The target is a PemK/MazF family toxin from a Nocardia type II toxin-antitoxin system, possibly just one domain of it: MNEPTSQGEIWLVHTIAGRQFTVVVVDSTHMVRRRPAVLCARVLAAREVPSSLALLTVPLGDNQVVGVHEVSAFTRCSFLEHKGRLSDAELEQLNVCLRARFEL

The starting binder is a 122-residue nanobody: EVQLQASGGGLVQAGGSLRLSCAASGSIFEIPNMAWYRQSPGKERELVAKSQDGLTLYADSVKGRFTISNDAAKNTVDLQMNSLKPEDTAVYYCNALYLASGSEPKPLRYVWGQGTQVTVSS

Predicted complex (target, then binder):
Amino acid sequence: MNEPTSQGEIWLVHTIAGRQFTVVVVDSTHMVRRRPAVLCARVLAAREVPSSLALLTVPLGDNQVVGVHEVSAFTRCSFLEHKGRLSDAELEQLNVCLRARFEL
Amino acid sequence: EVQLQASGGGLVQAGGSLRLSCAASGSIFEIPNMAWYRQSPGKERELVAKSQDGLTLYADSVKGRFTISNDAAKNTVDLQMNSLKPEDTAVYYCNALYLASGSEPKPLRYVWGQGTQVTVSS
């Protein structure tokens, strides 16, 4: 399966520059299948996020966060491996962050 | 860097119509969301109409009178305002949530346009 289908999925992705990232799908489930590129936020070590932006992150444990301070779109061919999903609590926090970041 | 230019404001009598236009320029891959807000003196800016991923939302005060539409080929969003009332007098602002081209992955950015004045005389 090389294609995300719902919000909150965790994936390994490959960029054109040859780097690999772990990302969370942040696009709404309705739009994930409809948009030509999928909106995602990176999974980062907590120390990689400036403290001034910490309110735009979702804790994942093991000193990792979802960095909602920086959202990008990845083409479908970039998706390499499904790694799991956010918990319901983490997904709720993700949506709080998205509303705060983008006034949705 | 993407810029938004709002236009089409002016002076109109109550009951009249105006069409506002918001044009985006710059390196744009896609614009998932465009919206119109307005602000009257002494009041907070309020949402008027939003076009998000093919869905439209309107403030209750404008439903049935205003219509938002977008033209992806021109990167524009318009607000057709009919049956205008003096209380519609405000500075109207557009904004957009867009995906910038020229980078991979494509960054999602948020931008406001300059306002355009709408004045409805009684």
């Amino acid at each position: 399966m090389n294609e995300p289908t719902s919000q909150g999925e965790i994936w390994l992705v490959h960029t054109i520059a040859g780097r690999q990232f772990t990302v969370v799908v942040v696009d709404s489930t309705h739009m994930v299948r409809r948009r030509p590129a999928v909106l995602c936020a990176r999974v980062l070590a907590a120390r990689e996020v400036p403290s001034s932006l910490a309110l735009l992150t979702v804790p994942l444990g093991d000193n990792q966060v979802v960095g909602v301070h920086e959202v990008s779109a990845f083409t479908r061919c970039s998706f390499l491996e499904h790694k799991g999903r956010l918990s319901d609590a983490e997904l709720e926090q993700l949506n709080v962050c998205l509303r705060a970041r983008f006034e949705l | 860097e993407v810029q938004l230019q709002a236009s089409g404001g002016g002076l109109v009598q109550a009951g009249g119509s105006l069409r506002l236009s918001c044009a985006a320029s710059g390196s744009i891959f896609e614009i998932p969301n465009m919206a119109w807000y307005r602000q009257s003196p002494g009041k907070e800016r309020e949402l008027v109409a939003k076009s998000q991923d093919g869905l439209t939302l309107y403030a209750d005060s404008v439903k049935g009178r205003f219509t938002i539409s977008n033209d992806a080929a021109k990167n524009t969003v318009d607000l057709q305002m009919n049956s205008l009332k003096p209380e519609d007098t405000a500075v109207y602002y557009c904004n957009a949530l867009y995906l910038a081209s020229g980078s991979e992955p494509k960054p999602l950015r948020y931008v406001w346009g300059q306002g355009t004045q709408v004045t409805v005389s009684s």

The site combines strand residues of the target (including Leu39 and Ser72 to Phe74), helical residues such as Met31 and Phe102, and loops bearing Ile16, Arg35, Pro36, Val71 and Glu103. The nanobody's CDR1 and CDR2 meet the area around Arg35, while CDR3 forms backbone hydrogen bonds with the target's Val71 and Ala73. Numbering runs sequentially along each chain, with no antibody scheme, and all mutations are in the binder. Every structure and outcome here is a computed prediction, and none is a measurement.

The first variant has leucine in place of Phe29, a CDR1 residue resting against the target's Pro36. The modelled interface deteriorates. No reliable pose emerges, but aromatic rings stack well on proline, and leucine probably cannot supply the same flat surface.

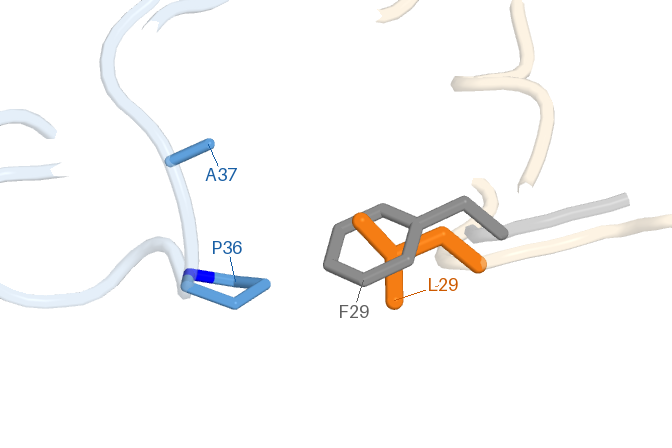
Leucine in place of Phe29 near the target's Pro36 and Ala37, with the old side chain in gray, the new one in orange and target residues in blue. The close-ups each come from a single predicted structure, whose polar contacts are dashed; only those that persist from model to model count as bonds in the text.

Next comes isoleucine in place of Asp53. This CDR2 aspartate touches the target's Met31 and forms a salt bridge with Arg35, though it also lies near the like-charged Asp27. The modelled interface deteriorates sharply, and the binder cannot be placed with confidence. Losing the salt bridge presumably costs more than any relief from repulsion.

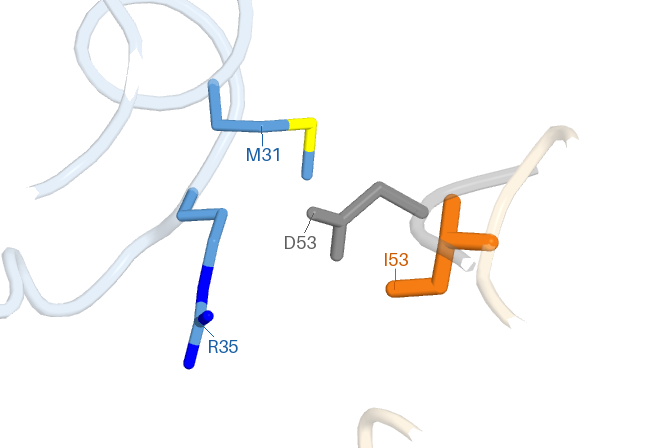
Isoleucine in place of Asp53, with the target's Met31 and Arg35.

Glutamate in place of Asp53 keeps the charge facing the target's Arg35 and adds one methylene beside Met31. The result is a large deterioration of the modelled interface, again without a trustworthy pose. Charge alone is evidently insufficient, and the position seems to need aspartate's shorter reach.

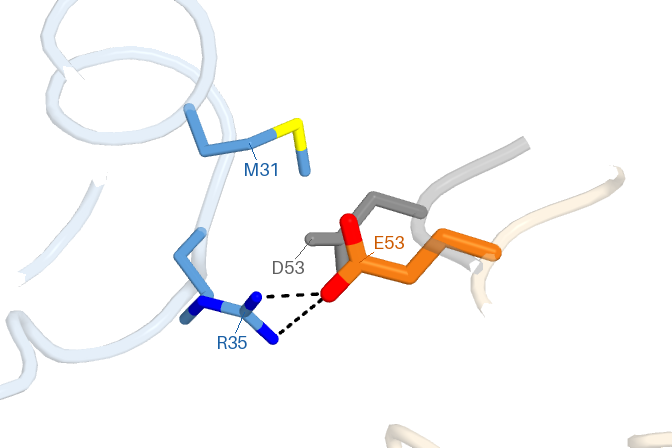
Glutamate in place of Asp53, with the target's Met31 and Arg35.

In CDR3, Leu108 sits against the target's Val71 and Phe102 and shares a backbone hydrogen bond with Val71. With tryptophan in place of Leu108, the modelled interface deteriorates badly. The docking becomes uncertain, perhaps because the indole is too large for this space and disturbs the backbone pairing.

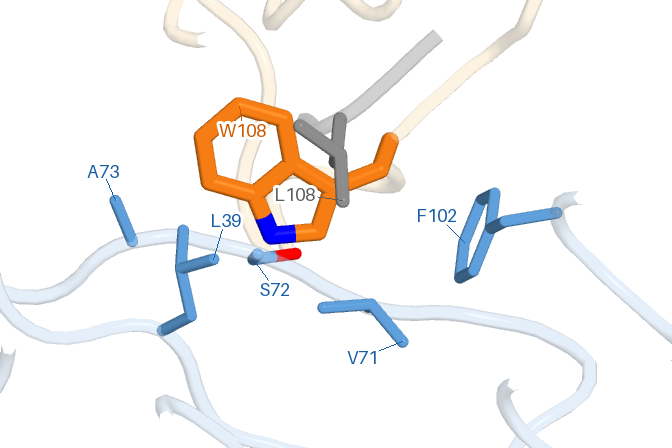
Tryptophan in place of Leu108, overlaid on the earlier design's pose, with the target's Leu39, Val71, Ser72, Ala73 and Phe102.

Back in CDR1, phenylalanine in place of Pro32 changes a residue that leans on the target's Arg35. The modelled interface deteriorates here. With no dependable pose to inspect, I can only suggest that the ring is too bulky for the spot.

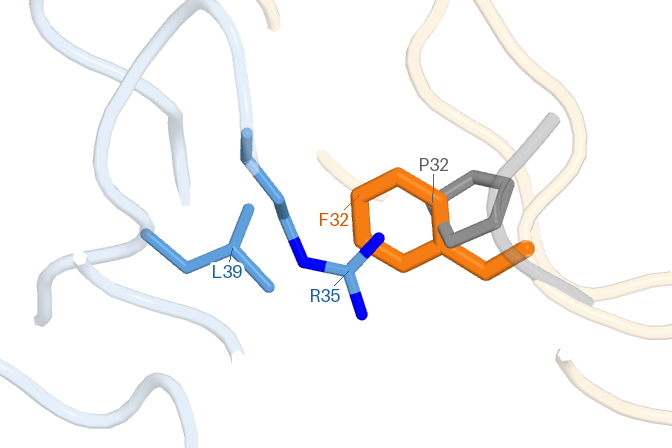
Phenylalanine in place of Pro32, with the target's Arg35 and Leu39.

The following variant pairs aspartate in place of Glu30 with methionine in place of Lys106. Glu30 lies against the target's Arg35 and forms a salt bridge with it, while Lys106 has a backbone hydrogen bond to Ala73. The modelled interface improves greatly, and this becomes the current lead.

Asp30 gives up the salt bridge and rests on the target's Pro36. Met106 keeps the backbone bond and adds side-chain packing on Ala73, a plausible benefit of a flexible nonpolar chain over a small hydrophobic residue. The binder's Glu104 also picks up the target's Thr15, while Tyr110 stops packing on the target's Glu103. Since the mutations arrive together, neither can claim the gain alone.

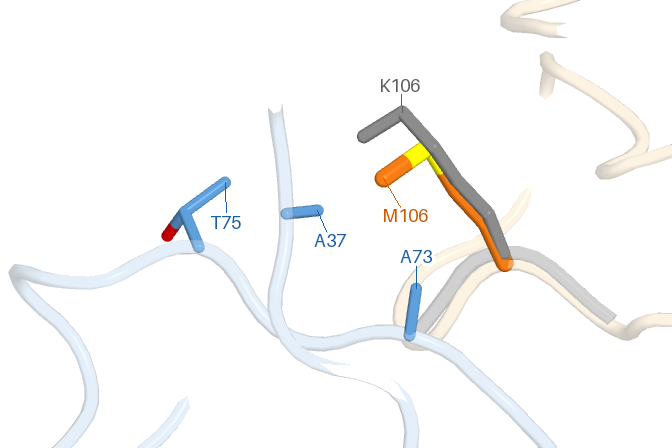
Methionine in place of Lys106, with the target's Ala37, Ala73 and Thr75.

On that lead, glycine in place of Pro105 removes a CDR3 ring that lies on the target's Ser72 and Phe74. The modelled interface is essentially unchanged, so the lead stays. Gly105 only grazes the target, and the contacts of Pro32 with Arg35 and Glu104 with Thr15 disappear. However, the binder's Ser103 gains backbone hydrogen bonds to the target's Ile16 and Ala17, and packs against Ile16. A looser loop appears to trade one set of contacts for another.

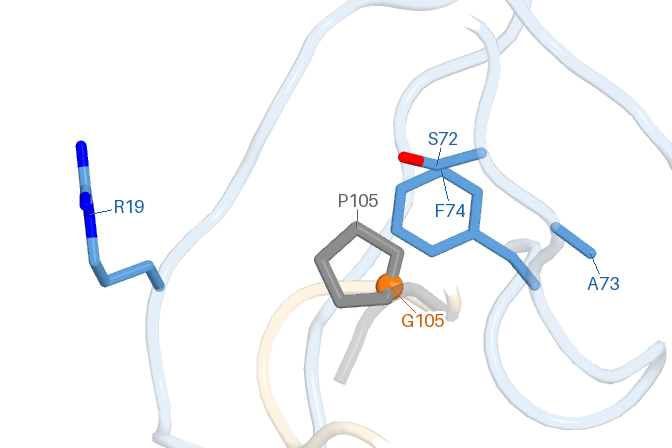
Glycine in place of Pro105, with the target's Arg19, Ser72, Ala73 and Phe74.

Another variant carries glutamate in place of Phe29 and glutamine in place of Asp30. In the current lead, Phe29 covers the target's Pro36 and Ala37, and Asp30 touches Pro36. Together these mutations make the modelled interface deteriorate. Glu29 finds no lasting contact, and Gln30 shifts to the target's Arg35. Uncovering the nonpolar patch is a likely cause, consistent with the leucine result, although glutamine may contribute.

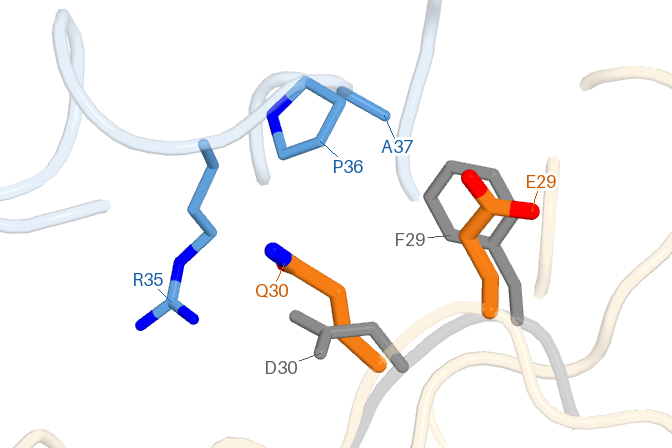
Glutamate in place of Phe29 and glutamine in place of Asp30, with the target's Arg35, Pro36 and Ala37.

Tyr110 in CDR3 now lies against the target's Phe102 and hydrogen bonds to its backbone. Given aspartate in place of Tyr110, the modelled interface deteriorates. Asp110 loses both interactions and merely brushes the target's Arg101. It is probably too short and cannot donate a hydrogen bond to a backbone carbonyl, and its charge may sit poorly near the target's Glu103.

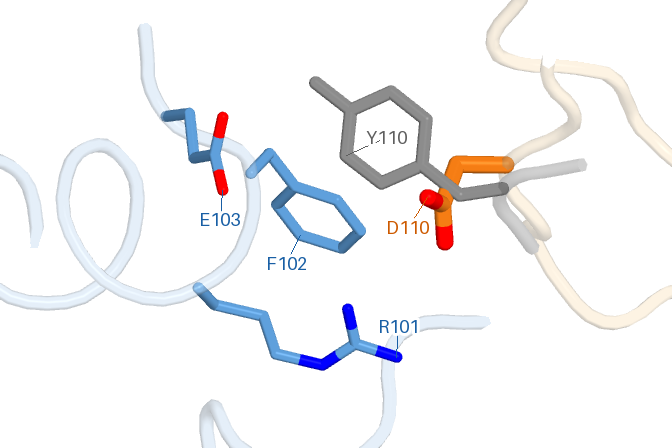
Aspartate in place of Tyr110, with the target's Arg101, Phe102 and Glu103.

Isoleucine in place of Pro32 revisits the CDR1 contact with the target's Arg35. The modelled interface improves, and the current lead now carries Ile32 along with Asp30 and Met106. Ile32 still touches Arg35 and also reaches the target's Leu39. Elsewhere, framework residue Tyr37 gains a hydrogen bond to the target's Glu103, and the binder's Leu97 meets the target's Leu104. A medium aliphatic side chain seems to fill a space that phenylalanine may overfill.

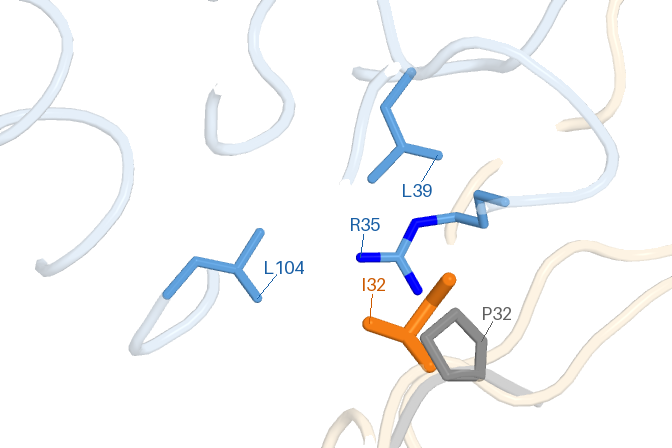
Isoleucine in place of Pro32, with the target's Arg35, Leu39 and Leu104.

Two CDR2 mutations follow: arginine in place of Lys50, which hardly contacts the target's Glu103, and glycine in place of Asp53, the partner of Met31 and Arg35. The modelled interface deteriorates steeply, leaving no credible pose. The earlier replacements of Asp53 make its loss a sufficient explanation, so little can be said about Arg50.

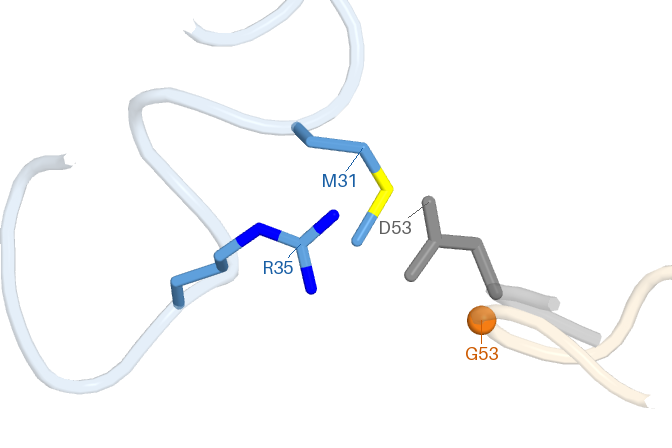
Glycine in place of Asp53, with the target's Met31 and Arg35.

Then comes aspartate in place of Glu104, together with tyrosine in place of Met106. The binder's Glu104 lies on the target's Thr15 and Ile16 and hydrogen bonds to the Ile16 backbone, while Met106 holds Ala73 through both backbone and side chain. A severe deterioration of the modelled interface results, and the binder's position is unresolved. Aspartate may fall short of Ile16, tyrosine may crowd the strand, or both.

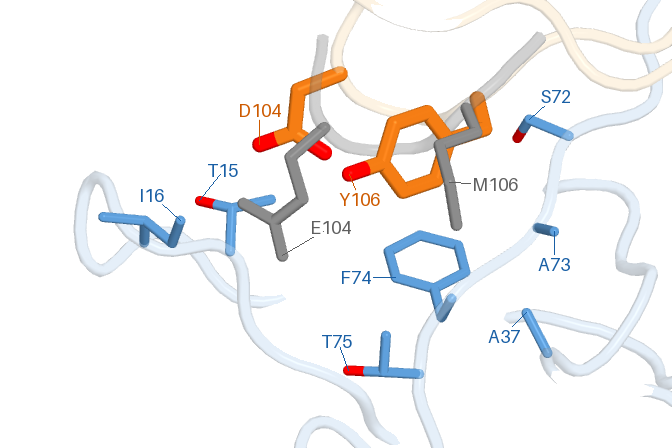
Aspartate in place of Glu104 and tyrosine in place of Met106, overlaid on the earlier design's pose, with the target's Thr15, Ile16, Ala37 and Ser72 to Thr75.

A related variant combines tyrosine in place of Ile32, which touches the target's Arg35 and Leu39, with tyrosine in place of Met106, over Ala73. The modelled interface deteriorates heavily, and no pose is convincing. Tyr106 is common to both of these pairs, but it is never tested alone, and an aromatic at position 32 has already fared poorly. Either ring could be responsible.

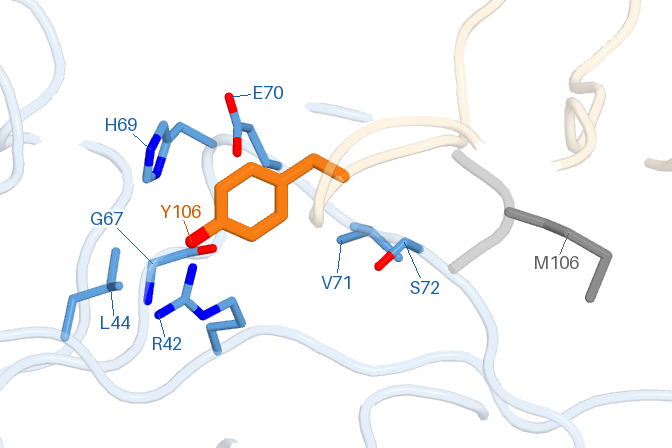
Tyrosine in place of Met106, overlaid on the earlier design's pose, with the target's Arg42, Leu44, Gly67 and His69 to Ser72.

Arginine in place of Tyr110 again alters the residue that packs against the target's Phe102 and bonds to its backbone. This time the modelled interface improves, and Arg110 joins the current lead. It keeps the hydrogen bond but loses the packing, so the contacts alone do not explain the gain. A long, positive donor may suit the neighborhood of the target's Glu103, which would fit the aspartate result, though no salt bridge appears.

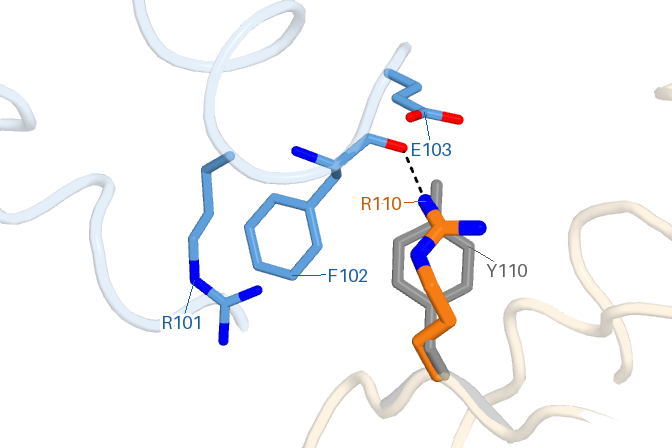
Arginine in place of Tyr110, with the target's Arg101, Phe102 and Glu103.

Valine in place of Met106 puts a short, branched side chain where methionine packs on the target's Ala73 and bonds to its backbone. The modelled interface deteriorates. The backbone bond survives but the packing goes, suggesting that a hydrophobic residue here also needs methionine's length.

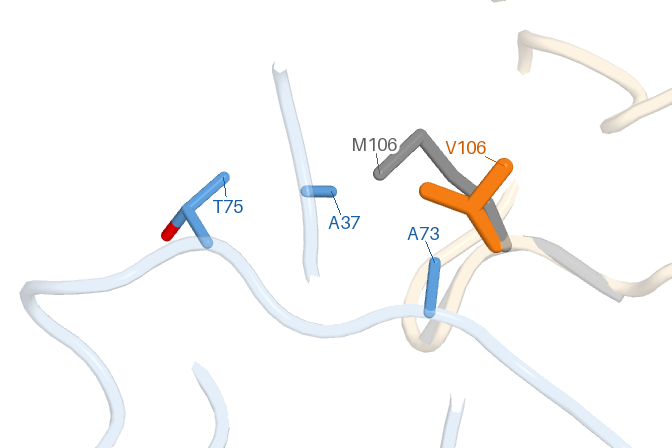
Valine in place of Met106, with the target's Ala37, Ala73 and Thr75.

Glycine in place of Pro105 is also tried with histidine in place of Pro107. Pro105 rests on the target's Ser72 and Phe74, while Pro107 only skims Val71 and Ser72. The modelled interface deteriorates by a wide margin.

Gly105 makes little contact, but His107 hydrogen bonds to the target's Ser72, and the binder's Ser103 again pairs with the backbone of Ile16 and Ala17. The binder's Glu104 exchanges its Thr15 contact for a salt bridge with the target's Arg19. These additions do not account for the outcome. Gly105 alone is neutral on an earlier lead, so the cause may be His107, or too much flexibility once both prolines are gone.

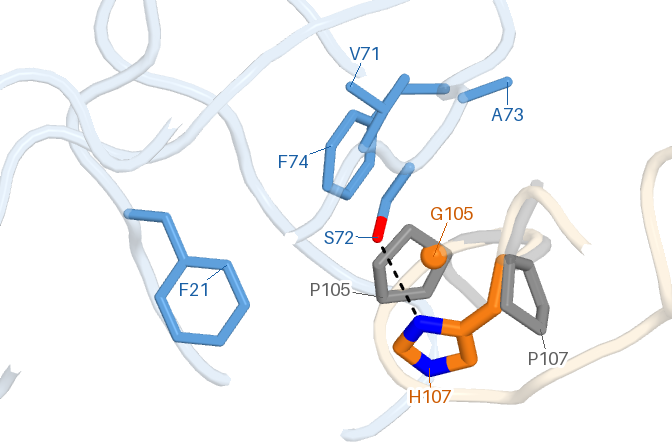
Glycine in place of Pro105 and histidine in place of Pro107, with the target's Phe21 and Val71 to Phe74.

The best design overall carries Asp30, Ile32, Met106 and Arg110. Its modelled interface is greatly improved over the start and is predicted with confidence: EVQLQASGGGLVQAGGSLRLSCAASGSIFDIINMAWYRQSPGKERELVAKSQDGLTLYADSVKGRFTISNDAAKNTVDLQMNSLKPEDTAVYYCNALYLASGSEPMPLRRVWGQGTQVTVSS

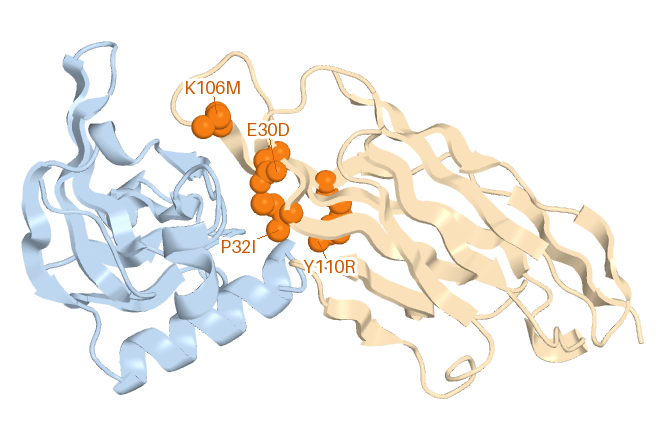
The whole final complex, with the target in pale blue, the binder in pale orange and the side chains that differ from the start as orange spheres.

Around the target's Arg35, the predictions favor aspartate at binder position 53 for the salt bridge, phenylalanine at 29 over Pro36 and Ala37, and a medium aliphatic residue at 32 reaching Leu39. Aspartate at 30 belongs to the best design, though its own contribution is unknown.

Along CDR3, they favor keeping the backbone pairing with the target's Val71 and Ala73, with a long, unbranched nonpolar side chain at 106 and leucine at 108. Position 110 does best with a long, positive donor for the backbone of the target's Phe102. The binder's Leu97 and Leu99 add hydrophobic packing and Tyr37 a hydrogen bond, though none is varied here, and its Glu104 engages the target's Thr15, Ile16 and Ser78.

The predictions argue against replacing Asp53, even with glutamate, and against losing the ring at 29, shortening 106 or putting aspartate at 110. They also disfavor aromatic bulk at 32 and 108, and possibly at 106, as well as replacing Pro105 and Pro107 together.